The target is immunity protein 8 of a polymorphic toxin system from the Pasteurellaceae, a family of bacteria. The site of interest is a short beta strand and the helices and loops around it, a surface that mixes hydrophobic and charged side chains.

Target sequence: MLIFAELKRIDFNGYILNKDEAQIAILNSSYFISLCLSIGEKGKEGADFFNVDIFNTGWVREKKMVFGGNSFIFDDFDDFDDIEKYIKEFIGSIYGDSWSDVLIKLRRYFLWEYEDYQCID

Starting minibinder, 67 residues: MKKFRNVKVTNIKGEEFEAEIIEKDGLQLARFTDFKGDVYTVPIVQQTVFFDKKKGEQFTIEAEEIN

Structure prediction before any mutation:
């Protein structure tokens, strides 16, 4: 207990390239936004990078997706700022006795960039 | 090909909801009813946080992967 996760930064790393586009996208009955989250220890510099996909249930019905990881589903949101707030609060509720403990918990919900991936190109 | 069982749905108060697994179009979905009588059908992925702004609800859906 004692080490809390903190969302440091959100970047867009898919077809939706910025917050203005994301704001437009979430108003659709079907949307999908790929995010890169910089998450680190509260009160310290530094962060690890995590990927997460956010979408609504309309997207799932339309695309019949095969999920390879964990996702956040946001239905009936009309303000992307609210989505960012929910993500920040969710991350801020995660804690552990060490960063390793926190990281294990984060990896339940987010795809850690070093999960088991070979970096190429 | 991934299959799940033992679906647990909880809200932010820690209250649990019984969920049934529905299979449709190659997907597994968790279907559950909250205490207000609203019915949700949410895709099952290892762990998912579901937010419904219109109904003002947040649920965590957890499932055990069958290997």
């Amino acid at each position: 207990m004692l080490i809390f996760a903190e969302l440091k930064r959100i970047d867009f790393n898919g077809y939706i390239l910025n917050k203005d586009e994301a704001q437009i996208a979430i108003l659709n009955s079907s949307y999908f936004i790929s995010l890169c989250l910089s998450i680190g220890e509260k009160g310290k510099e530094g962060a690890d990078f995590f990927n997460v996909d956010i979408f609504n249930t309309g997207w799932v019905r339309e695309k019949k997706m095969v999920f390879g990881g964990n996702s956040f589903i946001f239905d009936d949101f009309d303000d992307f700022d609210d989505i960012e707030k929910y993500i920040k609060e969710f991350i801020g509720s995660i804690y552990g006795d060490s960063w390793s403990d926190v990281l294990i918990k984060l990896r339940r919900y987010f795809l850690w960039e070093y999960e088991d991936y070979q970096c190429i190109d | 090909m991934k299959k799940f069982r033992n679906v647990k749905v909880t809200n932010i108060k820690g209250e649990e909801f019984e969920a049934e697994i529905i299979e449709k179009d190659g997907l597994q979905l968790a279907r559950f009813t909250d205490f207000k009588g609203d019915v949700y059908t949410v895709p099952i992925v290892q762990q998912t946080v579901f937010f419904d702004k219109k109904k003002g609800e947040q649920f965590t859906i957890e499932a055990e992967e069958i290997n």

All structures here, and all verdicts on whether binding rises, falls or holds, are computed rather than measured. Each candidate makes one or more changes to the template, the best binder so far.

## Candidate 1: K36D

The binder's K36 sits in a loop and makes no steady contact with the target. Swapping it for aspartate is predicted to weaken binding. The candidate cannot be placed reliably on the target, and the contacts do not explain why.

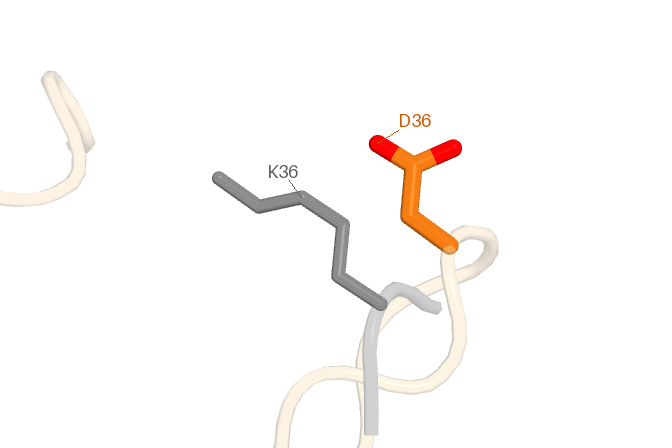
K36D, with no target residue near enough to draw; close-ups show old side chains in gray, new ones in orange and target residues in blue. Here and below, any dashes link polar atoms that lie close in one sampled model; the text goes by what most predictions agree on, which may be fewer bonds.

## Candidate 2: P43K, Q47F, F51A

The binder's P43 rests on the target's V60 and I73, and its Q47 on R108 and Y109. Its F51, on strand 5, lies among the target's aromatic F72, F74, F77 and Y86. Replacing all three brings a large predicted loss, with no dependable pose. Taking a ring out of that cluster is a plausible cause, though any of the changes could contribute.

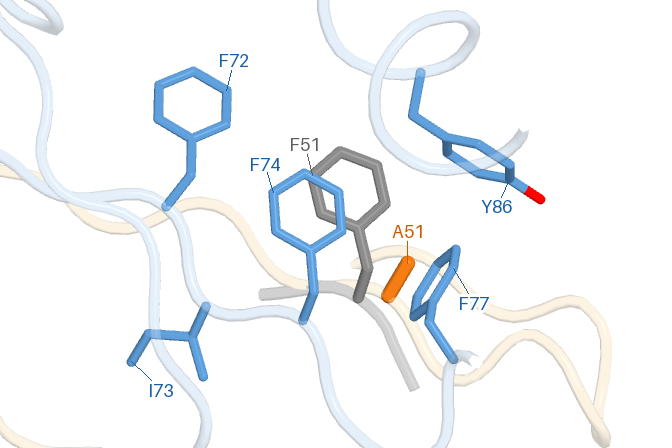
F51A laid onto the template's pose, with target residues F72, I73, F74, F77 and Y86.

## Candidate 3: K53S

On binder strand 5, K53 pairs its backbone with the target's D75, touches D76 and F77, and forms a salt bridge with D82. The serine version is predicted to bind worse. Its placement is uncertain, perhaps because a short, neutral side chain cannot supply the salt bridge this arrangement uses.

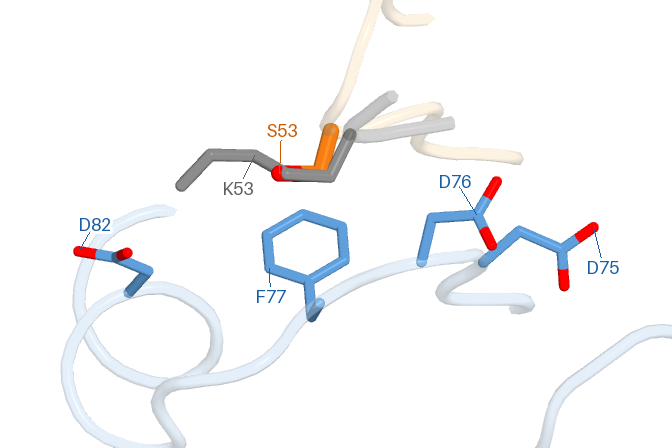
K53S beside the target's D75, D76, F77 and D82.

## Candidate 4: D25E, F51W

The binder's loop residue D25 forms a salt bridge with the target's K64, while its F51 occupies the aromatic cluster. Enlarging both is computed to be unfavorable, and no clear pose emerges. Tryptophan may be too bulky for the cluster, but its effect cannot be separated from that of D25E.

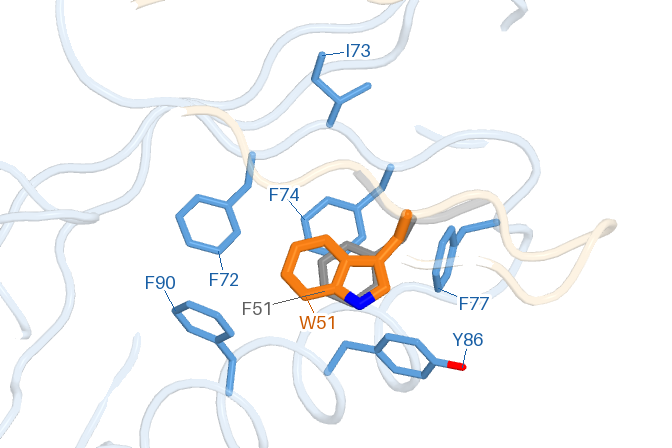
F51W among the target's F72, F74, F77, Y86 and F90.

## Candidate 5: D52M

D52, on binder strand 5, holds a negative charge close to the target's similarly charged D75 and D76. Methionine here gives a predicted gain, and this candidate becomes the template.

The binder shifts, and M52 takes the place F51 held, against the target's F72, F74, F77 and Y86, with backbone hydrogen bonds to I73 and D75. In effect, the strand slides by one residue. The binder's P43 also gains the target's T57, while its Q47 leaves R108 and Y109. The likely benefit is twofold: charge repulsion disappears, and a flexible hydrophobic side chain fits among the rings.

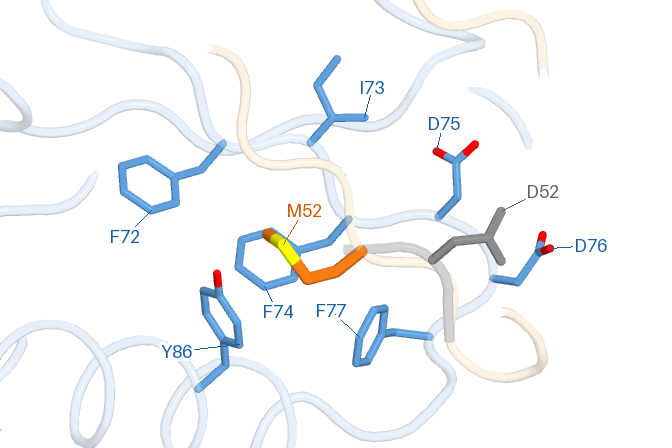
D52M with the target's F72, F74, D75, D76, F77 and Y86.

## Candidate 6: K53H

In the shifted pose, the binder's K53 forms a salt bridge with the target's D76. Histidine is predicted to weaken binding. It still touches D76 and hydrogen-bonds to it, but a mostly neutral ring probably offers this acidic loop less than lysine does.

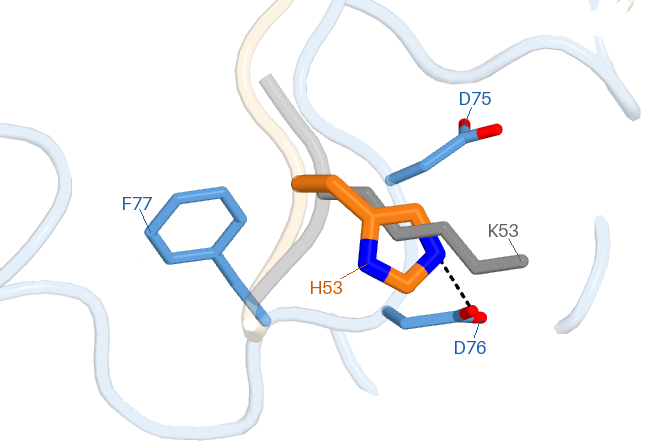
K53H near the target's D75, D76 and F77.

## Candidate 7: F50R, K53S, Q58V

The binder's F50 lies against the target's F72, F90 and Y109, and its K53 pairs with D76. Its Q58, on strand 6, touches the target's Y86. With all three changed, the candidate is predicted to bind far better and becomes the template.

The pose moves again. R50 keeps the target's F72 and Y109 and hydrogen-bonds to the backbone of R108, while S53 only grazes the surface. V58 settles on the target's F72 and F90, and the binder's I12 also reaches F90. Better hydrophobic cover of these rings may explain the gain, but no single change can take the credit. K53S, a predicted loss in the starting design, is evidently tolerable in this setting.

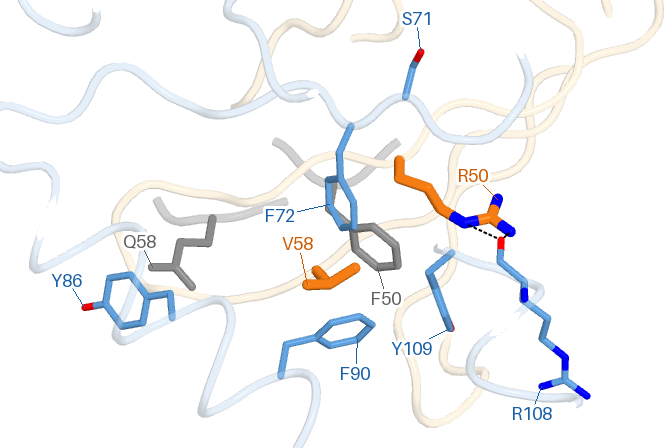
F50R and Q58V with the target's F72, Y86, F90, R108 and Y109.

## Candidate 8: R50N

The binder's R50 touches the target's F72 and Y109 and bonds to the backbones of I73 and R108. Asparagine leaves predicted binding about the same, so the template stays. All those contacts survive, suggesting that arginine's charge and length are dispensable.

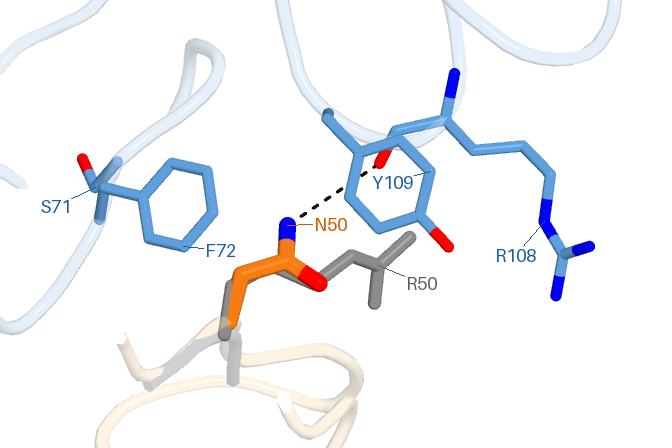
R50N beside the target's S71, F72, R108 and Y109.

## Candidate 9: D25E, F51L, V58S

In the template, D25 makes a backbone hydrogen bond with the target's K64, F51 lies along the target's I73, F74 and D75, and V58 covers its F72 and F90. Together the changes are computed to be neutral and are not kept.

L51 retains only the target's I73, and S58 only its F90. Meanwhile E25 forms a salt bridge with the target's R61, and the binder's V45 and Q46 pick up contacts, so gains may offset losses.

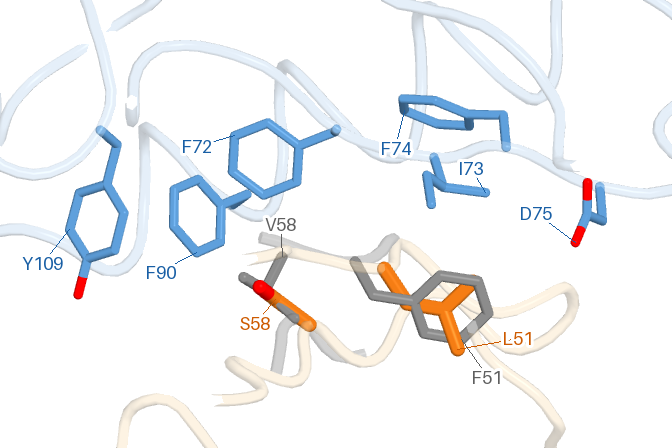
F51L and V58S with the target's F72, I73, F74, D75 and F90.

## Candidate 10: K24E, V49I

K24, on binder strand 2, has no lasting partner, and V49, on strand 5, touches the target's I73. The pair of changes is predicted to strengthen binding, and both enter the template. E24 forms a salt bridge with the target's R61, while I49 stays on its I73. The new charge pair is an appealing explanation, though isoleucine's extra carbon may also improve packing.

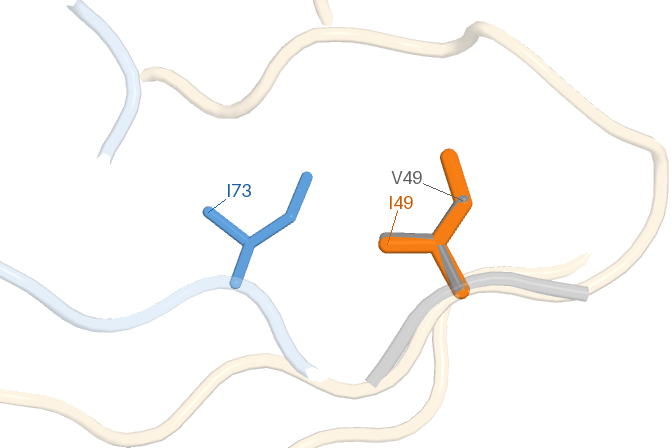
V49I against the target's I73.

## Candidate 11: P43S, F51I

P43, on binder strand 4, sits against the target's helical T57 and V60, and F51 spans the target's I73 to D75. The predicted loss is large. S43 keeps only V60, I51 keeps only I73, and the binder's M52 and K54 lose their backbone hydrogen bonds to the target's D75. Since leucine at 51 is tolerated in candidate 9, suspicion falls on the missing proline or on isoleucine's branching near the backbone.

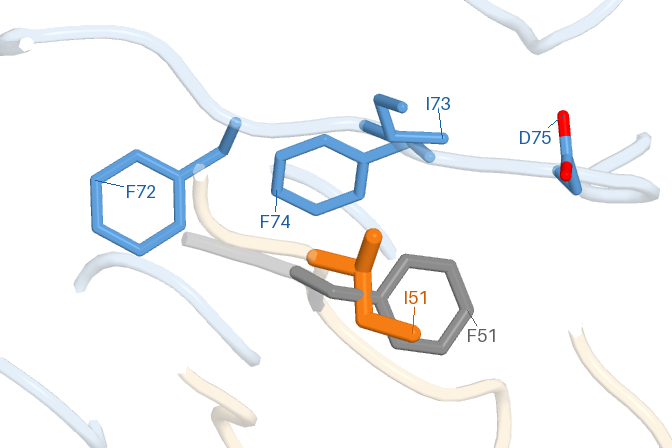
F51I alongside the target's F72, I73, F74 and D75.

## Candidate 12: E24D, R50A, K55A

The binder's E24 pairs with the target's R61, its R50 contacts the target's F72, Y109 and R108, and its K55 brushes Y86. Shortening all three makes little predicted difference, and the template stands.

D24 preserves the salt bridge, and the binder's D25 gains one with the target's K64. A50 loses the bond to R108 but keeps both ring contacts and the backbone pairing with the target's I73. Position 50 again seems to depend little on a long side chain.

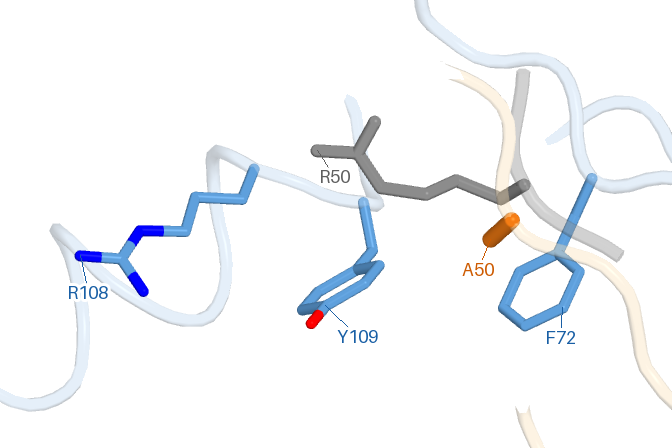
R50A with the target's F72, R108 and Y109.

## Candidate 13: P43A, I49W, F51E

The binder's P43 meets the target's T57 and V60, while its I49 and F51 share the target's I73, with F51 extending to F74 and D75. This candidate is predicted to bind far worse and has no trustworthy pose. Glutamate could repel D75, tryptophan could crowd the paired strands, and alanine may be a poor substitute for proline.

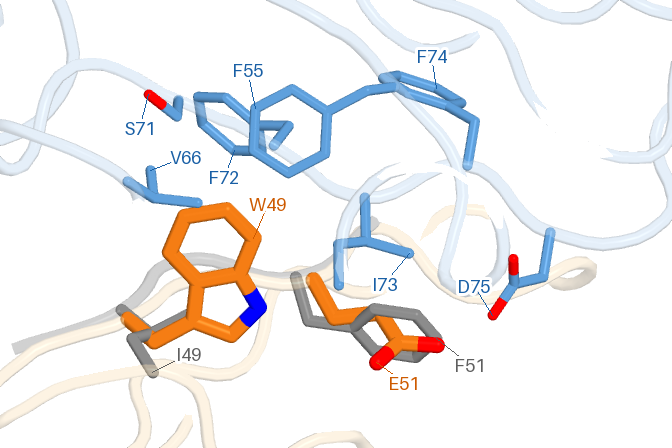
F51E and I49W with the target's F55, V66, I73, F74 and D75.

## Candidate 14: V58L

The binder's V58 nestles against the target's F72 and F90. Leucine is computed to be unfavorable. It keeps both rings and reaches the target's Y109, but elsewhere the binder's D25 loses its hydrogen bond to K64. The larger side chain may nudge the binder out of position.

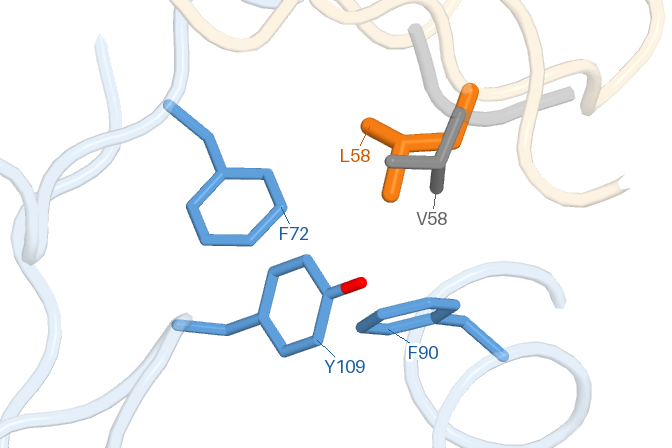
V58L against the target's F72, F90 and Y109.

## Candidate 15: M1Q, K55D

Both binder residues lie in loops, M1 touching the target's K64 and K55 skimming its Y86. Predicted binding is essentially unchanged, and neither change is kept. Q1 has no steady contact and D55 still skims Y86, so these peripheral positions probably contribute little.

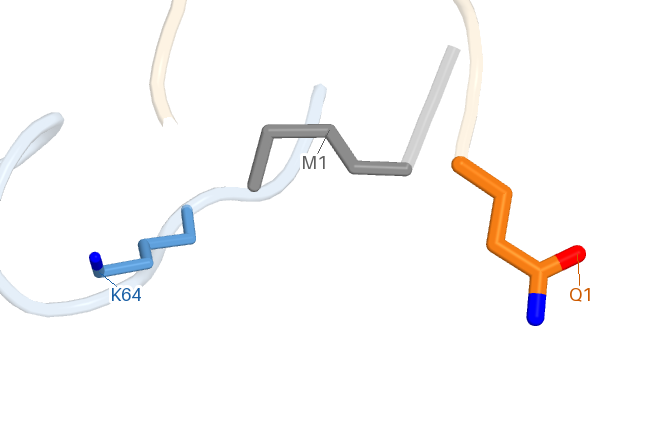
M1Q near the target's K64.

## Candidate 16: V58M

Here methionine replaces the binder valine that rests on the target's F72 and F90. The result is a predicted loss. Like leucine, it adds the target's Y109 while the binder's D25 loses its bond to K64. Even a flexible side chain seems to fit less well here when it is longer than valine.

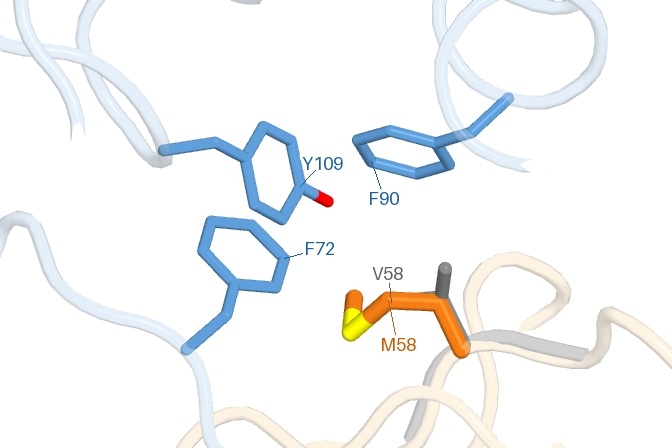
V58M with the target's F72, F90 and Y109.

## Candidate 17: L27K

L27, on binder strand 3, leans on the target's helical V60 and R61. Lysine is predicted to weaken binding sharply. It hydrogen-bonds to the backbone of R61, but the packing is gone, and the binder's M1 and D25 both lose the target's K64. The likely cost is trading a hydrophobic contact for a positive charge near two others.

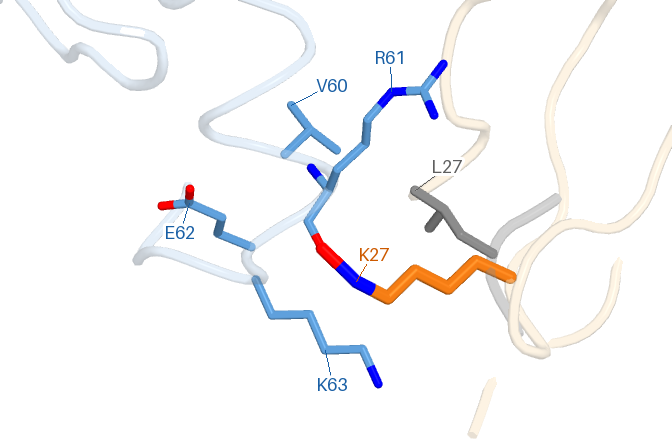
L27K beside the target's V60, R61, E62 and K63.

## Candidate 18: E24D, S53R

The binder's E24 pairs with the target's R61, and its S53 lightly touches the target's D75, F77 and Y86. This candidate is predicted to bind worse. D24 keeps the salt bridge, but R53 forms none, and the binder's M52 loses its backbone bond to D75. E24D is tolerated in candidate 12, which hints that the bulky arginine disturbs the strand pairing.

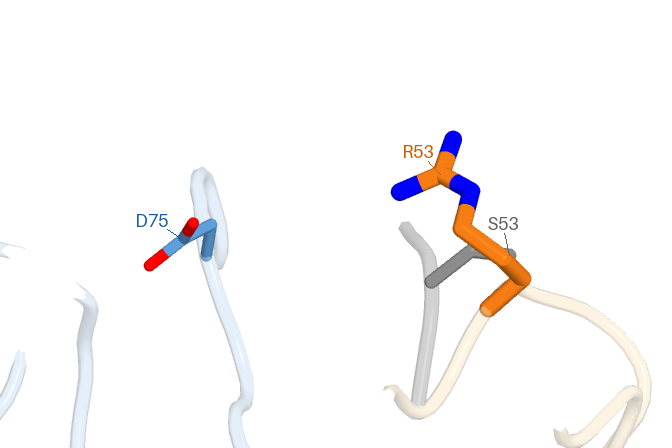
S53R near the target's D75.

## What this target wants

The best design overall is candidate 10, which carries K24E, V49I, F50R, D52M, K53S and Q58V. It is predicted to bind far better than the start, with a confidently modelled interface.

Final sequence: MKKFRNVKVTNIKGEEFEAEIIEEDGLQLARFTDFKGDVYTVPIVQQTIRFMSKKGEVFTIEAEEIN

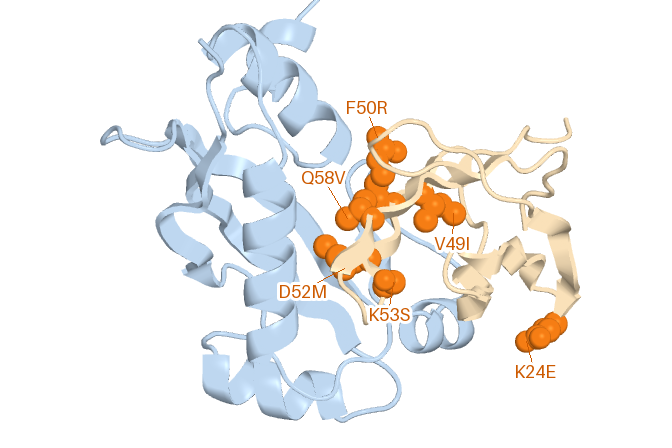
The final complex, with the target in pale blue, the binder in pale orange and side chains that differ from the start as orange spheres.

The predictions favor a binder strand whose backbone pairs with the target's I73 and D75 through positions 50 and 52. Position 52 suits a hydrophobic side chain such as methionine, facing the target's F72, F74 and Y86, while position 50 accepts arginine, asparagine or alanine. Alongside them, the binder's I49 and F51 cover the target's I73, and a compact valine at 58 fits its F72 and F90.

Against the target's helix, the predictions favor keeping the binder's L27 and P43 on V60, with an acidic side chain at 24 within reach of R61. They disfavor aspartate at binder position 52 near the target's acidic loop, lysine at 27 and longer side chains at 58. Less certainly, because these come with other changes, they also argue against glutamate at 51, arginine at 53 and replacing P43.